# Designing an antibody against sigma-54

The target was bacterial RNA polymerase subunit sigma-54, possibly a single domain of it.

Target sequence: MQKPVQVTFRNLDRSEAIVDIVEEKASKLEHYFDQIISCHVVIEKPHKHQHKGEHFHVRVDIKVPNTEIVTGRDPEQDTRHVDLHSAINDAFEASTRRLKAHVDRLQGL

Starting antibody Fv, numbered sequentially along each chain: VH: EVQLVESGGGLVQPGGSLRLSCAASGFTFSKYFIHWVRQAPGKGLEWVASIFPKRGSTSYADSVKGRFTISADTSKNTAYLQMNSLRAEDTAVYYCARPDAKLPDDVLAYWGQGTLVTVSS VL: DIQMTQSPSSLSASVGDRVTITCRASQSISNRLAWYQQKPGKAPKLLIYSASSLQSGVPSRFSGSRSGTDFTLTISSLQPEDFATYYCQQSFIFPPSRYTFGQGTKVEIK

The predicted pose of the binder on its target:
Amino acid sequence: MQKPVQVTFRNLDRSEAIVDIVEEKASKLEHYFDQIISCHVVIEKPHKHQHKGEHFHVRVDIKVPNTEIVTGRDPEQDTRHVDLHSAINDAFEASTRRLKAHVDRLQGL
Amino acid sequence: EVQLVESGGGLVQPGGSLRLSCAASGFTFSKYFIHWVRQAPGKGLEWVASIFPKRGSTSYADSVKGRFTISADTSKNTAYLQMNSLRAEDTAVYYCARPDAKLPDDVLAYWGQGTLVTVSS
Amino acid sequence: DIQMTQSPSSLSASVGDRVTITCRASQSISNRLAWYQQKPGKAPKLLIYSASSLQSGVPSRFSGSRSGTDFTLTISSLQPEDFATYYCQQSFIFPPSRYTFGQGTKVEIK
């Protein structure tokens, strides 16, 4: 990638172990497309209710030439995750699928 | 092609030290976790330590904390396991392994051949 | 820590038999489970990832399934080259723990 992967934590404490996991998953995206400009990952709890369970949301923004590939644009409408590792895995699986589809469109498939 | 080659195993007395090496090739070394996994004779697989070379972050199994140190030299594409205060229960084949770049899961698709460490008086 | 419990510890079967190995997670791990084959003197080889997805180059007689926290590796028709020890591994929590791997199942050909 042309720029370092950015990882943002909103409404939870930063974890360097989580950053390492995210950076490795982002490096796997380069396998599918070698022209990725940047990757920004936002990890958040949308808000905290005293009487509701905690949920995690992960957004992945991938910048490529001429467009962005974004998963998890609306945390209020997405499937909620009570487990952070599952949320990260699901976000990157979705990002990989969309990145592959973008690459297929560039190749006329 | 991805390759991982362990070296540095041997016979050592209890309380002694060894340094294992995991020489890597065929991938961008700094961007992937490197794991050490050991297997005592006739026993199952046990995770020992991990490093993310780009950031230098490490983690250790409770059984080795304070005795083992994992490190990496990105200029040599090599991870190291410094083993101090060795005990008989550290006798094992030591593998290095890494996840597959093509898979979304962090599963260990690439393994070295292993290096034997024997701790015996 | 998530503990993985495999059963049986060993089994004997004939060529052509259907073999089933189970692995139970101590808590929910979604589909984040892998299966490995290890032959004597060799490193483990990845067979299955994401509970049921077959790794490239692995024969189609191998399959994986999930029911809750119970995971199953099936060999539909055992071949002589399938004599090995099989391990499950959770890929749900990082960093791994000493209990990341199941204890193993040794498959012996009668």

The structures and binding effects that follow were predicted by computer, and none was measured.

## The heavy-chain loops and the central helix

We begin with H:Lys31Arg + H:Phe52Asn + H:Asp106Arg, which rendered the binder far less potent in the prediction. (H: and L: mark the antibody's heavy and light chains; unprefixed residues are the target's.) H:Lys31 had paired with Glu30, H:Phe52 had rested on Asp20, Glu23 and Glu24, and H:Asp106 had formed a salt bridge with Lys28. The mutant had no reliable pose, so we can only suspect the charge reversal beside Lys28 or the lost aromatic surface. The starting design remained the incumbent.

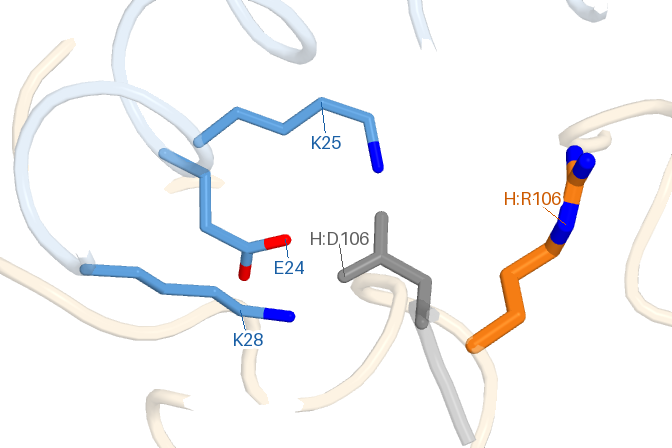
H:Asp106Arg overlaid on the earlier pose near Glu24, Lys25 and Lys28, with the old side chain gray, the new one orange and target residues blue. In every panel, a dashed line is a polar contact in that particular model; the description keeps to bonds found in a majority of the models.

## CDR-H3 and the light-chain contacts

Swapping in H:Pro99Leu + L:Arg32Tyr was predicted to leave a stronger binder. In CDR-H3, proline had only grazed Glu24 and Lys28, whereas leucine packed against both. In CDR-L1, tyrosine kept the contact with Asn89 but gave up arginine's salt bridges to Asp90 and Glu93. New packing also appeared at H:Tyr32, H:Ala101 and L:Phe92, so a closer fit may have outweighed the lost charge pairs. Both mutations were carried forward.

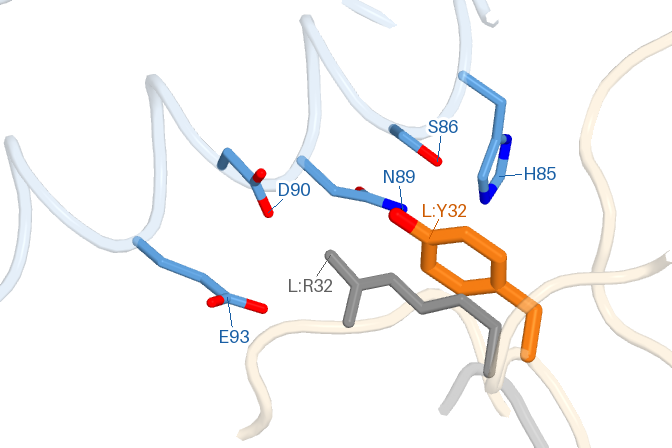
L:Arg32Tyr beside Asn89, Asp90 and Glu93.

Predicted binding after H:Asp100Gly + L:Ser53Lys + L:Phe94Tyr was better than the incumbent's. H:Asp100 had hardly reached Lys28, but glycine made a backbone hydrogen bond to it. L:Lys53, in CDR-L2, formed a salt bridge with Glu93 where serine had made no lasting contact. In CDR-L3, L:Tyr94 still packed on Ile18 and His85, traded Leu84 for Ile21, and added a hydrogen bond to Asn89.

Meanwhile, H:Leu103 settled against Lys25, Lys28 and Leu29, although H:Phe52, H:Arg55 and H:Leu99 each shed some packing. We cannot divide the credit among the three mutations, and all entered the new incumbent.

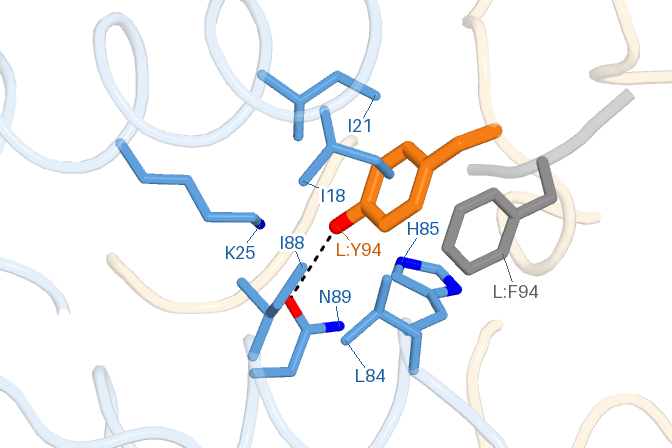
L:Phe94Tyr among Ile18, Ile21, His85 and Asn89.

On this prediction, H:Leu103Val + L:Tyr94Ser made binding much weaker. The leucine had lain against Lys25, Lys28, Leu29, Tyr32 and Phe92, while valine managed just a backbone hydrogen bond to Lys28. Serine merely brushed Ile21, losing the ring's packing and the bond to Asn89. Both side chains were probably too short to fill their sites, and the incumbent stayed.

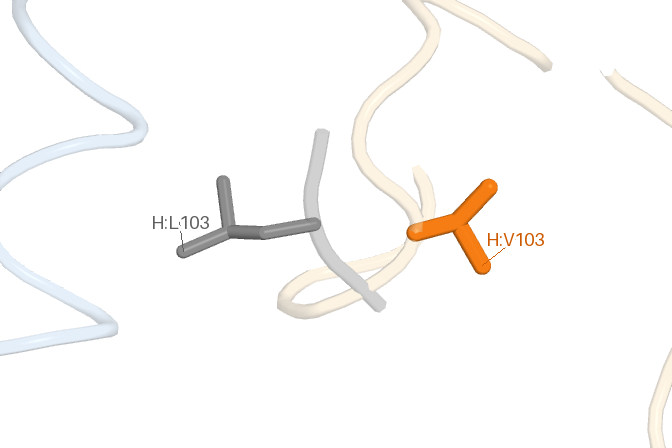
H:Leu103Val with the old binder overlaid on the new pose, and no target residue near enough to draw.

## Around Asp20 and Lys28

The mutant H:Phe52Arg + H:Gly100Trp was classed by the model as strongly affinity-lowering. Arginine kept phenylalanine's packing on Asp20 and added salt bridges to Asp20 and Glu23, while tryptophan retained the backbone bond to Lys28. Yet the pose shifted: H:Pro104 lost its contacts with Lys25 and Asn89, and L:Lys53 parted from Glu93. Perhaps tryptophan's bulk displaced the loop. Here new salt bridges were not enough to unseat the incumbent.

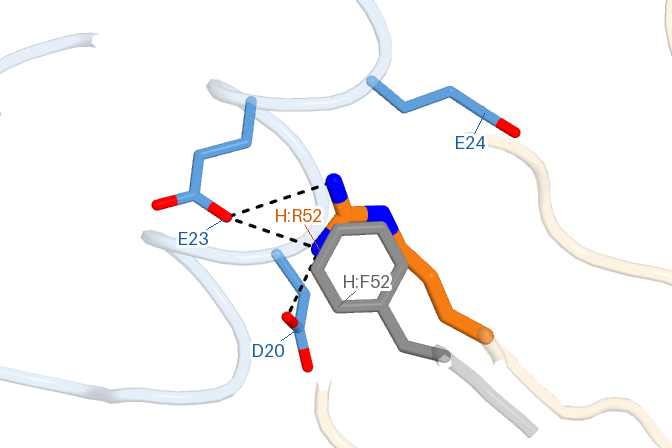
H:Phe52Arg facing Asp20, Glu23 and Glu24.

Against the incumbent, H:Gly100Glu + L:Tyr94Gln was predicted to be weaker, and was dropped. Glutamate might seem a natural partner for Lys28, but it hardly touched it and lost glycine's backbone bond. Glutamine kept only a faint contact with His85 out of all that tyrosine had made. H:Leu103 also lost packing on Lys25, Lys28 and Leu29, which a few new contacts along CDR-H3 apparently could not offset.

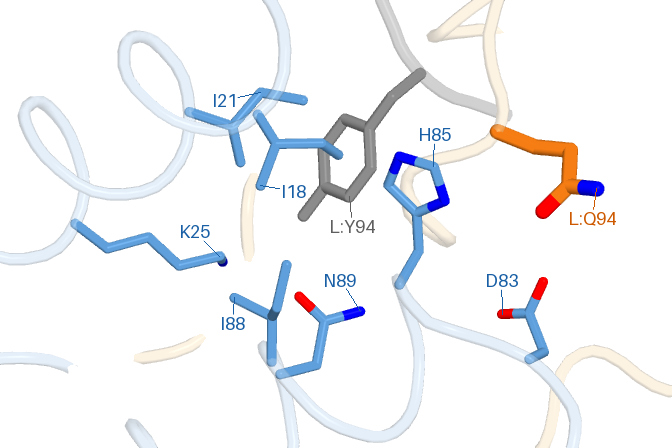
L:Tyr94Gln near Ile18, Ile21, His85 and Asn89.

## The surface around Leu29 and Phe92

H:Leu99Asn + H:Leu103Ile + L:Tyr94Gln rendered the modelled binder far less potent and were not kept. These residues had covered, respectively, Glu24, the Leu29 patch and the two target isoleucines. No dependable pose emerged. Isoleucine is as hydrophobic as leucine but branches nearer the backbone, so shape may have mattered, though the two polar replacements could equally have been responsible.

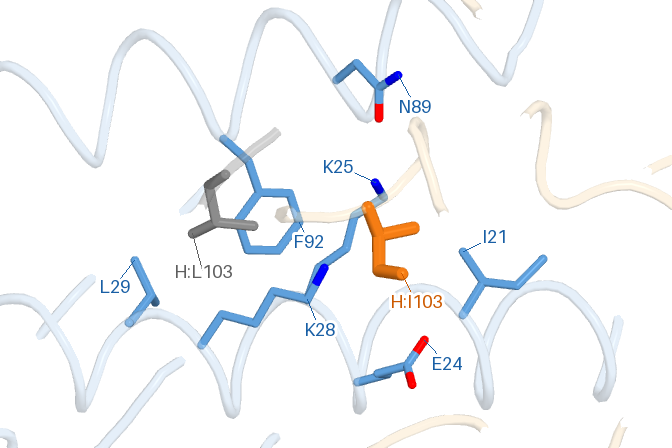
H:Leu103Ile overlaid on the earlier pose among Lys25, Lys28, Leu29 and Phe92.

Swapping in H:Tyr32His + H:Leu103Glu left a much weaker predicted binder, so the incumbent held. H:Tyr32, in CDR-H1, had packed along Glu24, Ser27 and Lys28 and hydrogen-bonded to His31. The smaller histidine only skimmed the first three and lost that bond. Glutamate retained just a slight touch on the target's Tyr32, plausibly because a charge suited the oily Leu29 and Phe92 surface poorly.

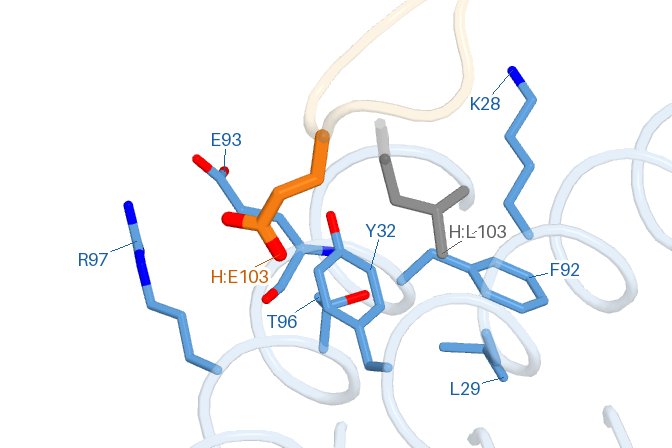
H:Leu103Glu with Leu29, Tyr32, Phe92 and Glu93 of the target.

## CDR-H1 and the Ile21 face

Computed binding after H:Phe33Arg + H:Ala101Tyr was far worse than the incumbent's, and both were discarded. H:Phe33 had covered Asp20, Ile21 and Glu24, while H:Ala101 had sat against His31. Without a trustworthy pose, we can only guess that arginine was a poor cover for Ile21, despite the nearby acids, or that tyrosine crowded His31.

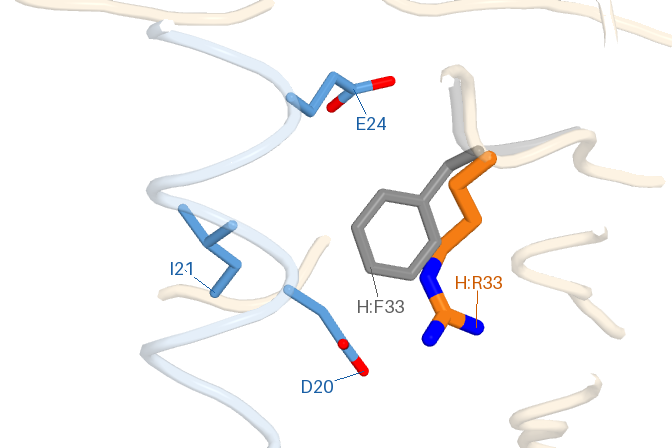
H:Phe33Arg overlaid on the earlier pose beside Asp20, Ile21 and Glu24.

On this prediction, H:Phe33Tyr + L:Ser30Val + L:Ile93Met made binding much weaker, leaving the incumbent in place. The two light-chain residues had been marginal contacts, at Ser86 and His85 respectively, and the packed H:Phe33 ring gained only a hydroxyl. Even so, the model could not place the mutant confidently, and the old contacts offered no clear explanation.

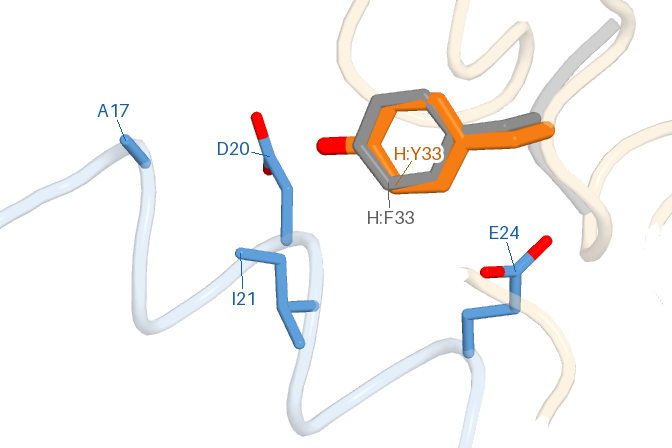
H:Phe33Tyr overlaid on the earlier pose near Ala17, Asp20, Ile21 and Glu24.

## Between Lys25 and Asn89

The mutant H:Pro104Thr + L:Ile93Tyr was predicted to be affinity-lowering and was set aside. Proline had made a backbone bond to Lys25 and packed on Asn89 and Glu93; threonine kept only Glu93. Tyrosine improved on isoleucine's light touch at His85, but H:Leu103 lost the target's Phe92. Proline's rigid ring may have helped hold its neighbor in place.

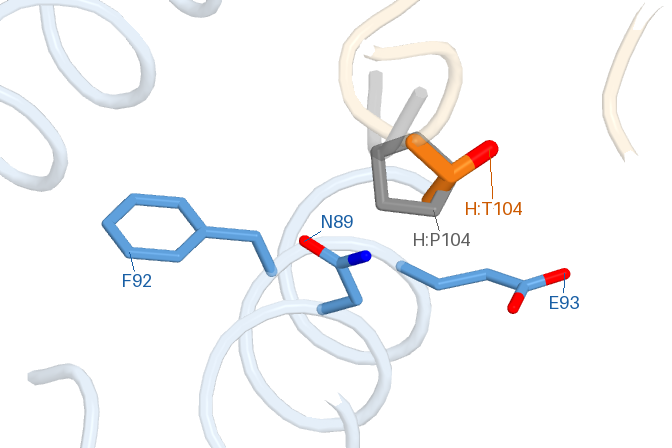
H:Pro104Thr next to Asn89, Phe92 and Glu93.

## CDR-H2 and the acidic patch

Beside the incumbent, H:Phe52Val + H:Ser57Ile + H:Gly100Ser came out far weaker in the prediction and went no further. H:Phe52 and H:Ser57 had held Asp20 by packing and a hydrogen bond, and H:Gly100 had bonded to Lys28. The new pose was too uncertain to read, but valine offers less surface and isoleucine has no hydroxyl, so Asp20 may have lost both partners.

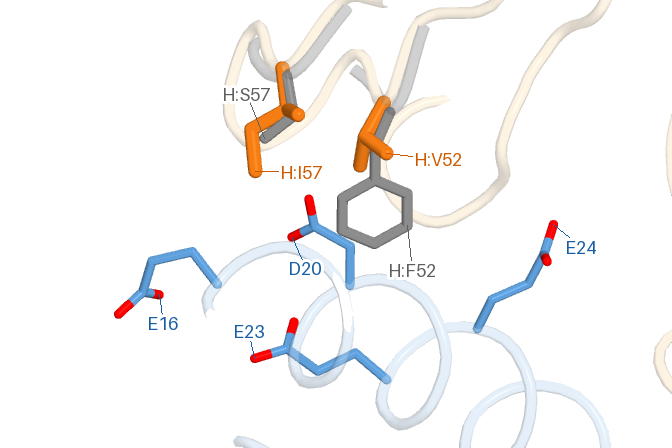
H:Ser57Ile + H:Phe52Val overlaid on the earlier pose by Glu16, Asp20, Glu23 and Glu24.

## CDR-L3 and its heavy-chain neighbors

H:Phe33Tyr + L:Tyr94Phe rendered the binder far less potent by prediction, and the incumbent stood. Both rings kept their packing, and H:Tyr33 kept the backbone bond to Glu24. However, L:Phe94 could not hydrogen-bond to Asn89, and H:Leu103 lost its hold on the target's Tyr32. Either hydroxyl change may have mattered, since both mutants carrying H:Tyr33 fared badly.

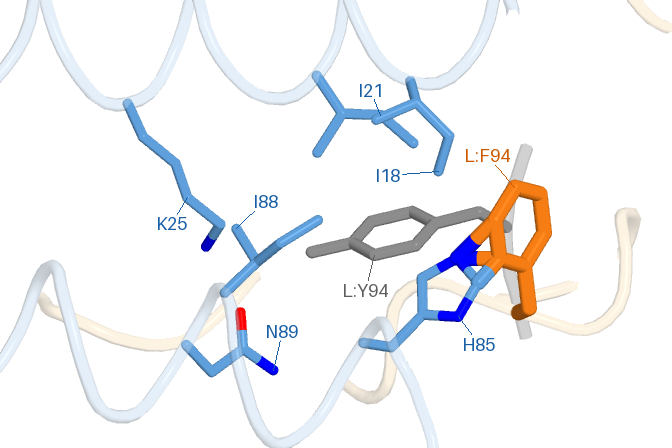
L:Tyr94Phe among Ile18, Ile21, His85 and Asn89.

Swapping in H:Ser57Thr + H:Leu99Ala + L:Phe92Met was expected to leave a much weaker binder, and none was adopted. The originals had supplied a hydrogen bond to Asp20, packing on Glu24, and contacts with Asp83 and His85. No credible pose was found. Threonine keeps a hydroxyl, so the lost leucine bulk or aromatic ring seemed likelier causes, though neither was tested alone.

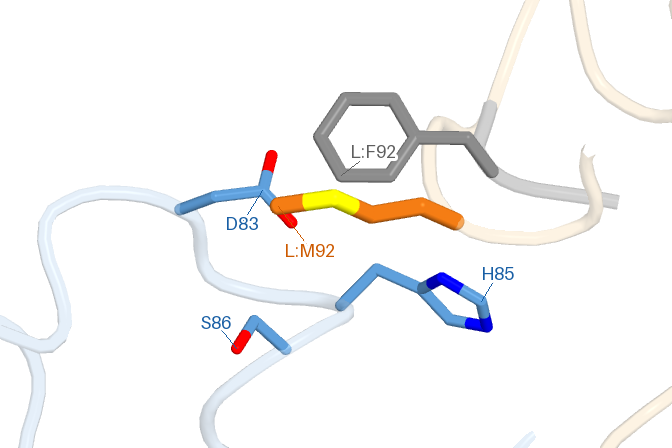
L:Phe92Met by Asp83, His85 and Ser86.

Predicted binding after H:Leu103Pro + H:Asp105Tyr + L:Phe92Asp was far below the incumbent's, again without a convincing pose. Proline removed the leucine side chain and the backbone NH, possibly costing the bond to the target's Tyr32. Tyrosine added bulk where H:Asp105 had bonded to Lys28 through its backbone. Aspartate replaced a ring resting on Asp83, inviting repulsion. All three were dropped.

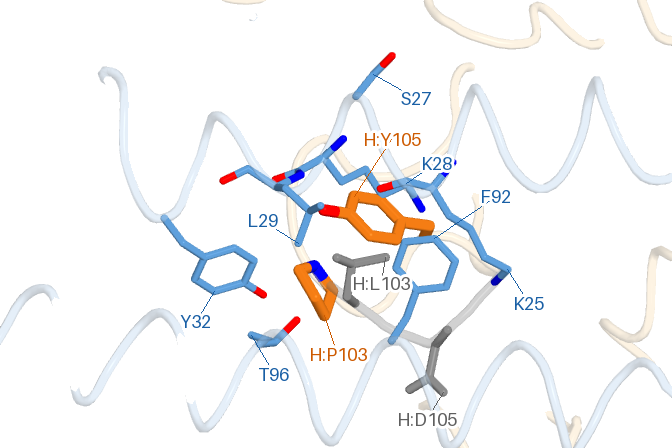
H:Leu103Pro + H:Asp105Tyr overlaid on the earlier pose near Lys25, Lys28, Leu29 and the target's Tyr32.

## What the target wants

The best design carried H:Pro99Leu + H:Asp100Gly + L:Arg32Tyr + L:Ser53Lys + L:Phe94Tyr. It was predicted to bind far better than the start, with moderate confidence in the modelled interface.

Final sequence: VH: EVQLVESGGGLVQPGGSLRLSCAASGFTFSKYFIHWVRQAPGKGLEWVASIFPKRGSTSYADSVKGRFTISADTSKNTAYLQMNSLRAEDTAVYYCARLGAKLPDDVLAYWGQGTLVTVSS VL: DIQMTQSPSSLSASVGDRVTITCRASQSISNYLAWYQQKPGKAPKLLIYSASKLQSGVPSRFSGSRSGTDFTLTISSLQPEDFATYYCQQSFIYPPSRYTFGQGTKVEIK

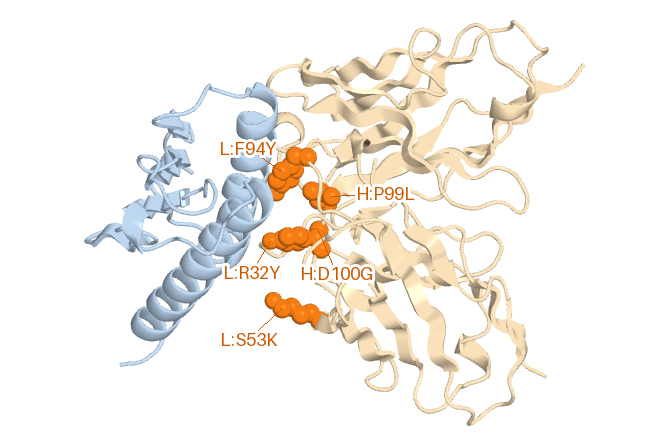
The final complex, with the target pale blue, the binder pale orange and side chains differing from the start as orange spheres.

Since mutations always came in groups, each preference is an inference. The predictions favored close packing: H:Leu103 against Leu29, Phe92 and the adjacent lysines, H:Phe33 over Ile21, H:Leu99 on Glu24, and H:Tyr32 reaching His31. Small H:Gly100 and rigid H:Pro104 appeared to suit the backbone bonds to Lys28 and Lys25.

In the light chain, they favored tyrosines at L:94, covering Ile18, Ile21 and His85, and at L:32, both hydrogen-bonding to Asn89, along with phenylalanine at L:92 against Asp83. H:Phe52 and H:Ser57 held Asp20. Charge pairs completed the interface: H:Lys54 with Glu23, H:Arg55 with Glu16 and Asp20, H:Asp106 with Lys25, and L:Lys53 with Glu93.

The predictions argued against shrinking the packing residues, trading them for charges, or adding a side chain at H:100. Even conservative swaps at H:33, H:103 and L:94 appeared in mutants predicted to bind far more weakly.